Researcher: The target is the YlxR domain-containing protein from Arcanobacterium: MNMAGFRDRIMVRTCIGCRDKACRNELLRVVACNDGTVYPDPQASMQGRGAWIHPCSKCVAQAVKTSQFARAFKRPIANTGAVVAYVSDFVRSAQLCANNPMKAGREPMGTR

The starting nanobody, numbered sequentially along its chain: EVQLVESGGGLVQAGGSLRLSCVASGIITDSNIMAWYRQPPGNERDWVATIHGRLIAYADSVKGRFTVSRDNAKNTLYLQMNSLEPEDTATYYCWDRNRDIWGQGTLVTVSS

The predicted pose of the binder on its target:
């Protein structure tokens, strides 16, 4: 870099589902508890080893299928249900992964 | 109770930039799920972006051009809009999903 320090540094992480790199703020951090339960950490504030995953059903399903949570945390994983539930809820109000596109029906705001 | 007030809208030329603010009258924290929506004239509201903690998701139509940020000290959510196009013309709304409250909106008009 001929202009040291001027380039904005993008904190990049690798999604454990698809193995693609993305900006840290586009990936959900997840943390495992001692009982083998994985929790979503959207604030990136929980203590312990974290892993990163796209907040979409495709990437979460792939990580479960290929045991990437256990690999990332170096321990047995018993329950990913909280992450699956979080991603499903987050996706309803956000962008979907390519394999589960919303139809033409947007999130309409009916009357208020 | 908490109210949201959007500001920063106005008339801007295509290719230009604009920054919207959403100021909350009460405390918003990283645990609040906040979103931007927009309603083009004569159309339904479209989702623009959602932020939860450090996690941000964008609609495909704005990705790369719009940036969401939060200033917790000011109880303010921002939407930086770059490379504006006439199709971005809309009333922009801020939404606190946890409280299910909306602001009154701020009009953005992009002229060609």
């Amino acid at each position: 870099m001929n202009m040291a320090g001027f380039r904005d540094r993008i904190m990049v992480r690798t999604c454990i589902g698809c193995r693609d790199k993305a900006c840290r703020n586009e990936l959900l951090r997840v943390v495992a508890c001692n009982d083998g339960t994985v929790y979503p950490d959207p604030q990136a504030s929980m203590q312990g080893r974290g892993a990163w995953i796209h907040p979409c059903s495709k990437c979460v399903a792939q990580a479960v299928k290929t045991s990437q949570f256990a690999r990332a945390f170096k321990r047995p994983i018993a329950n990913t249900g909280a992450v699956v539930a979080y991603v499903s809820d987050f996706v309803r109000s956000a962008q979907l992964c390519a394999n589960n596109p919303m139809k033409a029906g947007r999130e309409p705001m009916g009357t208020r | 109770e908490v109210q949201l007030v959007e500001s920063g809208g106005g008339l801007v030329q295509a290719g230009g930039s604009l920054r919207l603010s959403c100021v909350a009258s009460g405390i918003i924290t990283d645990s609040n799920i906040m979103a931007w929506y927009r309603q083009p004239p004569g159309n339904e509201r479209d989702w623009v972006a959602t932020i939860h903690g450090r996690l941000i998701a964008y609609a495909d139509s704005v990705k790369g051009r719009f940036t969401v940020s939060r200033d917790n000290a000011k109880n303010t959510l921002y939407l930086q809009m770059n490379s504006l196009e006439p199709e971005d013309t809309a009333t922009y709304y801020c939404w606190d999903r946890n409280r299910d409250i909306w602001g009154q909106g701020t009009l953005v008009t992009v002229s060609s």

Modeller: Every structure and binding outcome here is a computed prediction, not a measurement.

Researcher: What does H52Y do in the binder's CDR2?

Modeller: H52 rests against target P42 and Y86 and hydrogen-bonds to Y86. With tyrosine, predicted binding is far weaker, and no reliable pose emerges. The larger ring may not fit where histidine does.

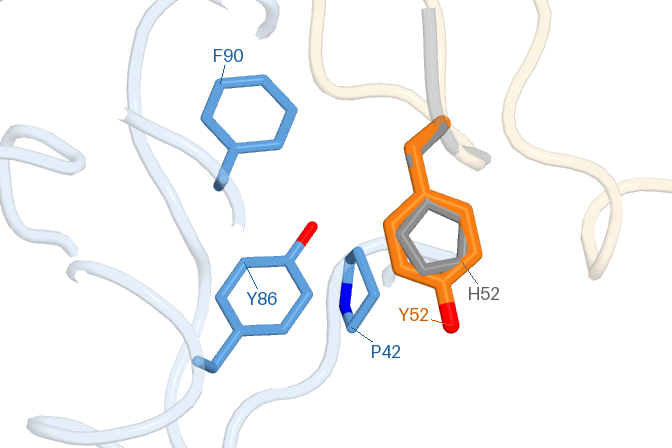
H52Y overlaid on the parent's pose near target P42, Y86 and F90, with the old side chain gray, the new orange and target residues blue. In every panel, a dashed line is a polar contact in that particular model; the text goes by what most predictions agree on, which may be fewer bonds.

Researcher: And H52Y+R54T?

Modeller: Binder R54 makes a backbone hydrogen bond with target P42, and its positive charge lies near target R24. Computed binding again falls sharply, without a dependable pose. Removing that charge does not rescue H52Y.

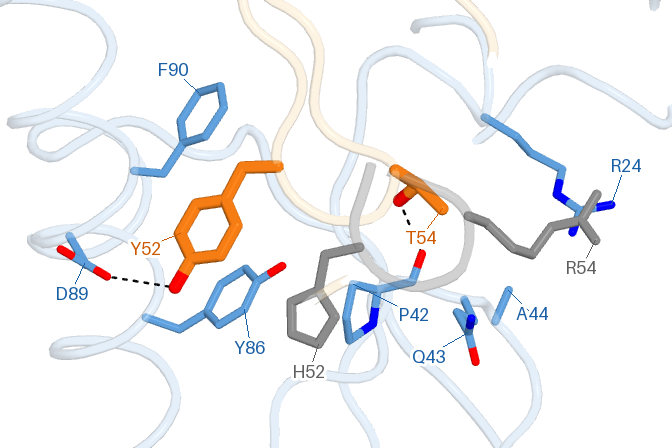
H52Y+R54T with target R24, P42, Q43 and Y86.

Researcher: What about T50R+I56Y?

Modeller: T50 touches target F90, and I56 pairs backbones with target N25. Predicted binding is about the same, so the parent stays. In a shifted pose, R50 adds a hydrogen bond to the backbone of target F90, and Y56 adds packing against N25. These extra contacts bring no evident benefit.

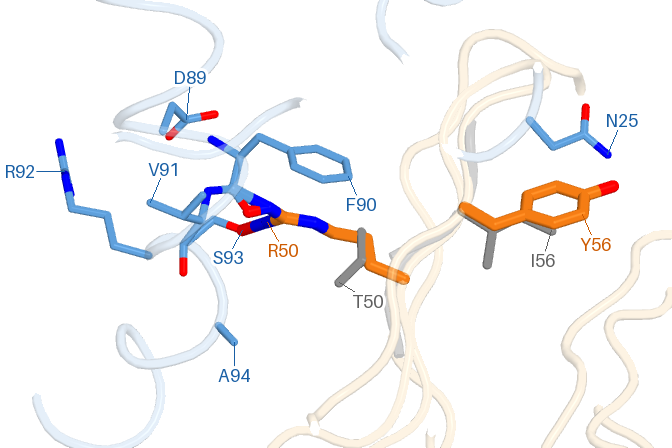
T50R+I56Y near target N25, F90 and S93, with the old binder overlaid on the new pose.

Researcher: How does I33M+R54Y fare?

Modeller: I33, in CDR1, has no steady target contact, while R54 sits by target R24 and P42. This variant is predicted to bind more tightly and becomes the parent. The pose moves, and M33 meets target Y86 and F90. Y54 nestles among target N25, L27, P42, Q43, A44 and W52, keeps the P42 backbone bond, and hydrogen-bonds to the backbones of L27 and R29. Added packing and relief of charge repulsion probably help, but neither substitution can take the credit alone.

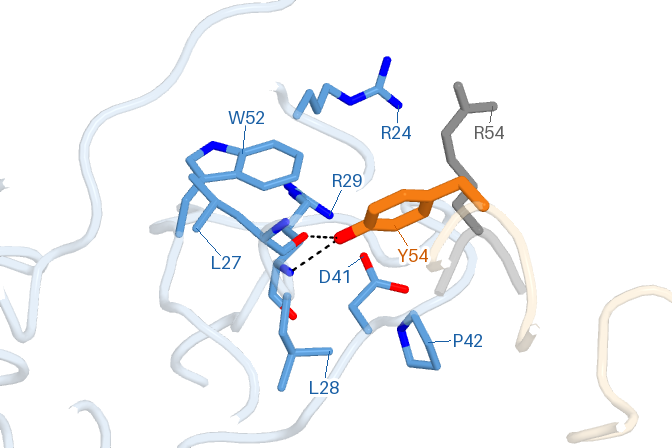
R54Y among target R24, L27, R29, P42 and W52.

Researcher: What happens with L55F?

Modeller: L55 lies against target E26, L27, L28, P55 and F90. The modelled interface deteriorates. Phenylalanine trades target L28 for P42, and binder Y54 loses its packing against target L27. The ring may be too bulky to sit as leucine does.

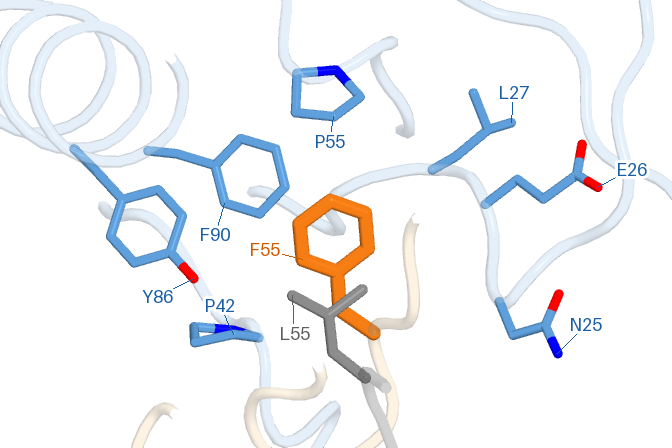
L55F beside target E26, L27, P42, P55 and F90.

Researcher: And Y54H+R97D?

Modeller: Y54 occupies the site around target L27 and W52. R97, in CDR3, forms a salt bridge with target D89, though it is also near R92. Computed binding goes down. The pose shifts, H54 retains only the target P42 backbone bond and A44 contact, and D97 puts a negative charge beside target D89. Either lost packing or repulsion could be responsible.

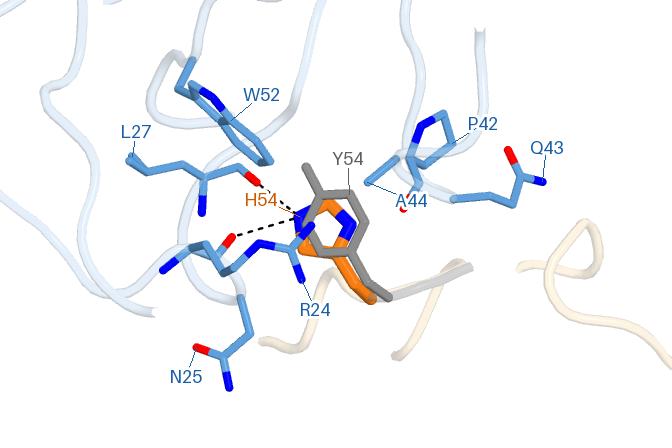
Y54H with target L27, P42, A44 and W52.

Researcher: What does H52M give?

Modeller: It replaces the histidine lying against target P42 and Y86. The variant is predicted to bind far more weakly and cannot be placed with confidence. Since flexible methionine and aromatic tyrosine both fare badly, the site probably needs histidine's compact shape, its hydrogen bond to target Y86, or both.

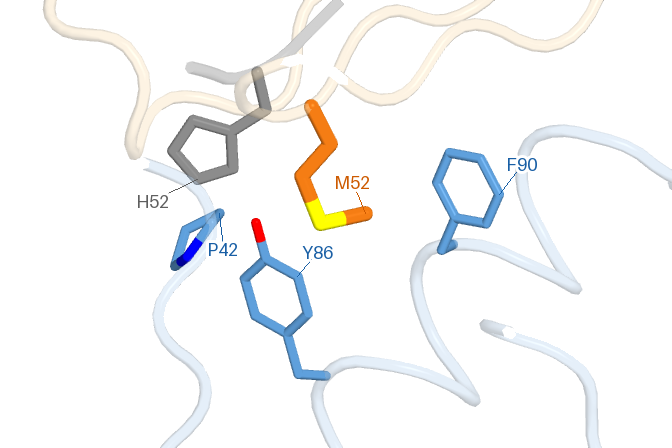
H52M near target P42, Y86 and F90.

Researcher: How about Y54N+L55F?

Modeller: Both original residues touch target L27, with Y54 also reaching W52 and L55 reaching L28. Predicted binding is weaker. In an altered pose, N54 hydrogen-bonds to the backbones of target P42 and Q43 but lacks tyrosine's packing, and F55 again misses target L28. L55F is unfavorable alone, so asparagine's share is unclear.

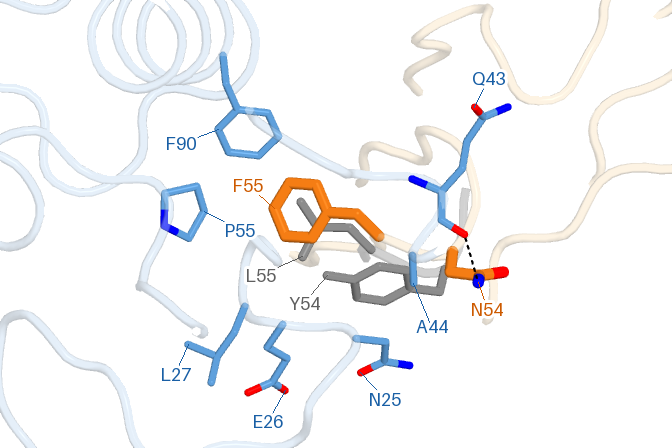
Y54N+L55F with target E26, L27, Q43 and F90.

Researcher: And G53M+Y54F?

Modeller: G53 only grazes target P42 and Q43, while Y54 bonds to the target backbone at L27 and R29. The modelled interface deteriorates. The binder shifts, bringing M53 against target P42 and Q43, but F54 merely brushes N25 and P42. Losing the hydroxyl may unseat the ring, or methionine may displace the loop.

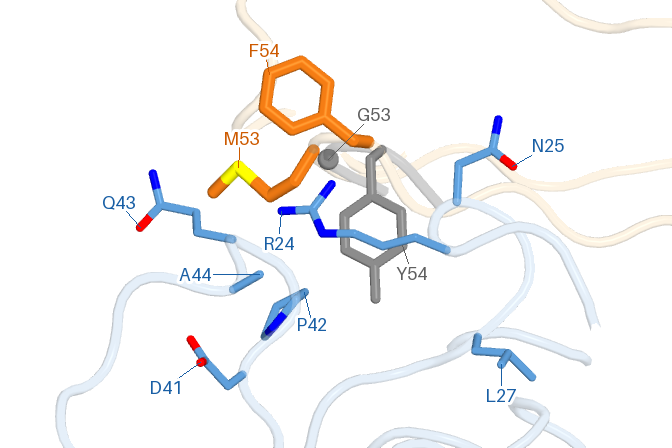
G53M+Y54F near target N25, L27, P42 and Q43.

Researcher: What about Y54P?

Modeller: This removes the ring that reaches target N25, L27 and W52. Computed binding goes up, and the variant becomes the parent. The pose changes, P54 packs only against target Q43, and binder D30 gains a backbone hydrogen bond to that residue. The contacts do not explain the gain, though proline might stiffen the loop in a useful shape.

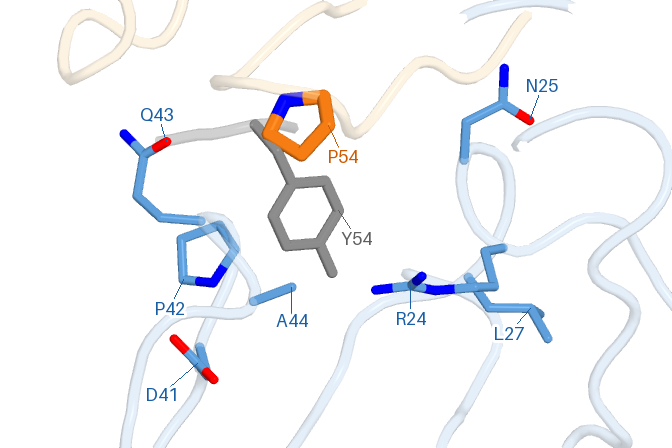
Y54P with target N25, L27, P42 and Q43.

Researcher: What comes of A57I+D100A?

Modeller: A57 touches target F90, and D100, in CDR3, touches target R106. The pair is predicted to bind more weakly. I57 extends to target E26 and P55, while A100 scarcely reaches R106. As the pose shifts, binder D30 and T50 lose hydrogen bonds to target Q43 and F90, respectively. Crowding at 57 or the lost contact at 100 could be the cause.

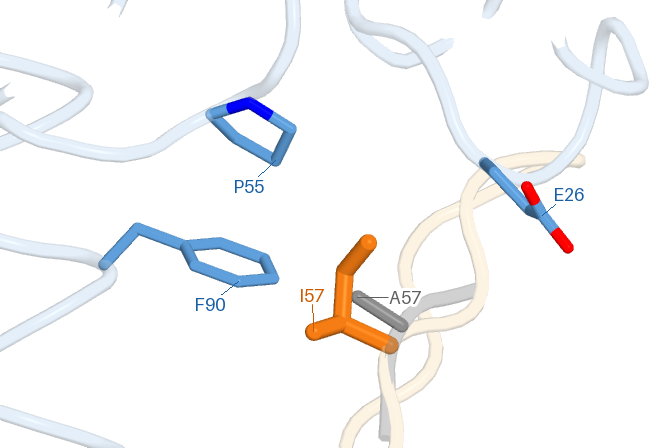
A57I beside target E26, P55 and F90.

Researcher: And T50L+P54Y?

Modeller: T50 contacts target F90 and bonds to its backbone, and P54 rests on target Q43. The modelled interface improves, making this the parent. L50 lies against target F90 and S93, and Y54 recovers its network, now also packing against target R24 and R29. In the new pose, binder framework residues Y37 and R45 reach target C97. Only T50L separates this variant from the earlier Y54 parent, which it surpasses, so leucine appears to help, perhaps by offering target F90 a more hydrophobic partner.

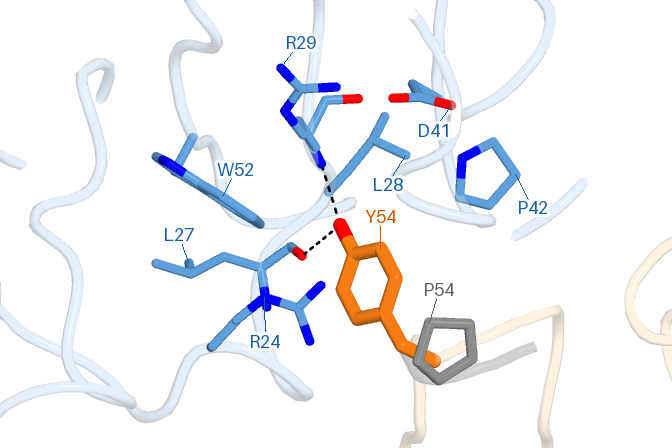
P54Y among target R24, L27, R29, P42 and W52.

Researcher: How does M33F do?

Modeller: In this parent, M33 leans on target Y86. Predicted binding is weaker. F33 contacts target F90 and S93 instead, while binder W95 loses its packing against target S93 and Y54 its packing against L27. The rigid ring may disturb contacts that methionine accommodates.

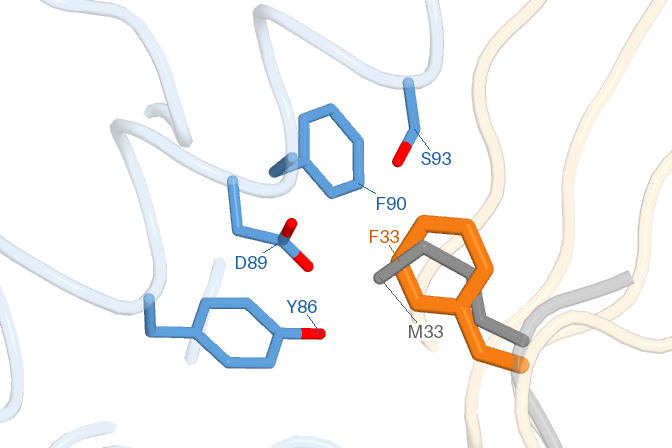
M33F with target Y86, D89, F90 and S93.

Researcher: What about G53K+R97F?

Modeller: G53 skims target P42 and Q43, and R97 pairs with target D89 and hydrogen-bonds to S93. Computed binding drops steeply, leaving no trustworthy pose. Phenylalanine cannot make arginine's polar contacts, and lysine may crowd the loop, but their effects cannot be separated.

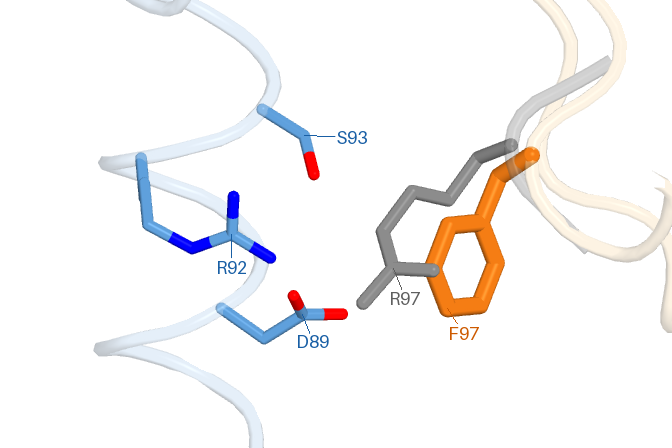
R97F overlaid on the parent's pose near target D89, R92 and S93.

Researcher: And L55V?

Modeller: L55 still spans target E26, L27, L28, P55 and F90. The modelled interface deteriorates. Valine keeps target L28 and F90 and picks up P42, but loses the rest, and neighboring binder Y54 also sheds some packing. Valine is probably too short to fill the site.

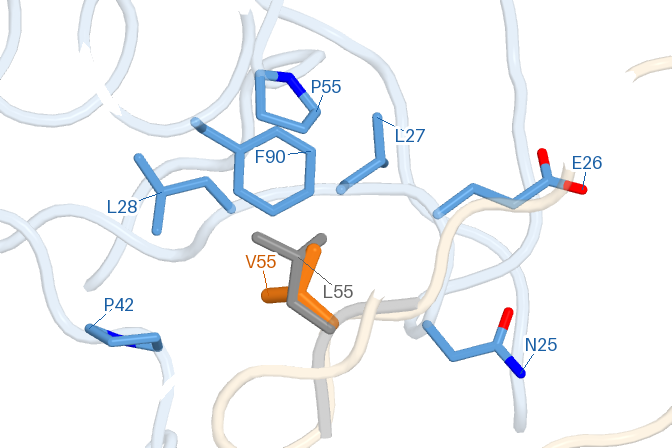
L55V among target E26, L27, L28, P55 and F90.

Researcher: What does Y54P+L55S do?

Modeller: Together, Y54 and L55 cover the target from R24 to R29, along with P42 and F90. Predicted binding is much weaker, and the pose is uncertain. Proline is favorable in an earlier parent, so small, polar serine is the likelier cause, although proline may behave differently alongside binder L50.

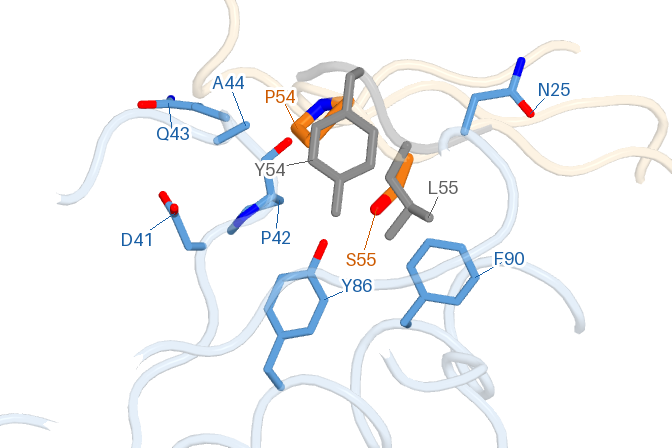
Y54P+L55S overlaid on the parent's pose near target N25, P42, Q43 and F90.

Researcher: And G53Q?

Modeller: G53 makes only glancing contact with target P42 and Q43. The variant is predicted to bind far more weakly, with no reliable pose to inspect. Every variant with a side chain here loses ground, suggesting that the loop needs glycine's small size or backbone freedom.

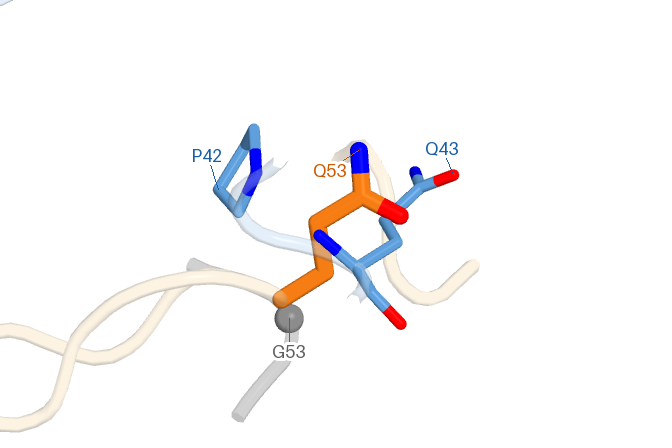
G53Q overlaid on the parent's pose beside target P42 and Q43.

Researcher: Which design is best overall?

Modeller: The one carrying I33M+T50L+R54Y, which has a confidently modelled interface and is predicted to bind far more tightly than the start: EVQLVESGGGLVQAGGSLRLSCVASGIITDSNMMAWYRQPPGNERDWVALIHGYLIAYADSVKGRFTVSRDNAKNTLYLQMNSLEPEDTATYYCWDRNRDIWGQGTLVTVSS

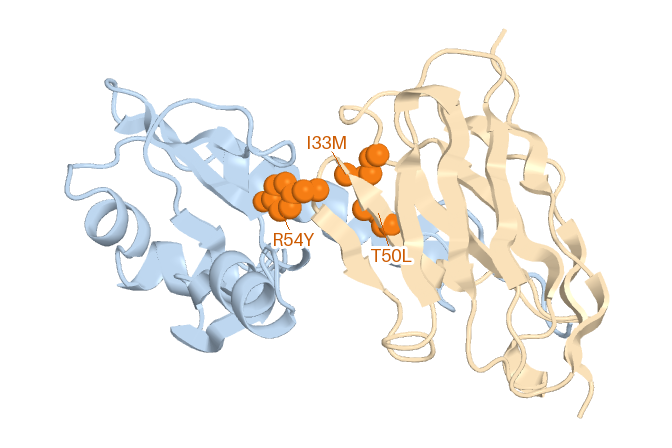
The whole final complex, with the target pale blue, the binder pale orange and the I33M+T50L+R54Y side chains as orange spheres.

Researcher: What does this target want from a binder?

Modeller: The predictions favor an interface centered on CDR2: histidine at 52 against target P42 and Y86, glycine at 53, and leucines at 50 and 55 against target F90. At 54, tyrosine offers broad packing and hydrogen bonds to the target backbone, though proline is favored alongside binder T50.

Around that core, they favor methionine over phenylalanine at 33, near target Y86. They also support keeping alanine at 57 and arginine at 97, opposite target D89, although that evidence comes from paired substitutions. Binder Y37, R45, W47 and W95 add contacts with target S93, A94, L96 and C97.

The predictions argue against replacing binder H52, adding a side chain at 53, or making 55 larger or smaller. Fit appears to matter more than simply adding contacts.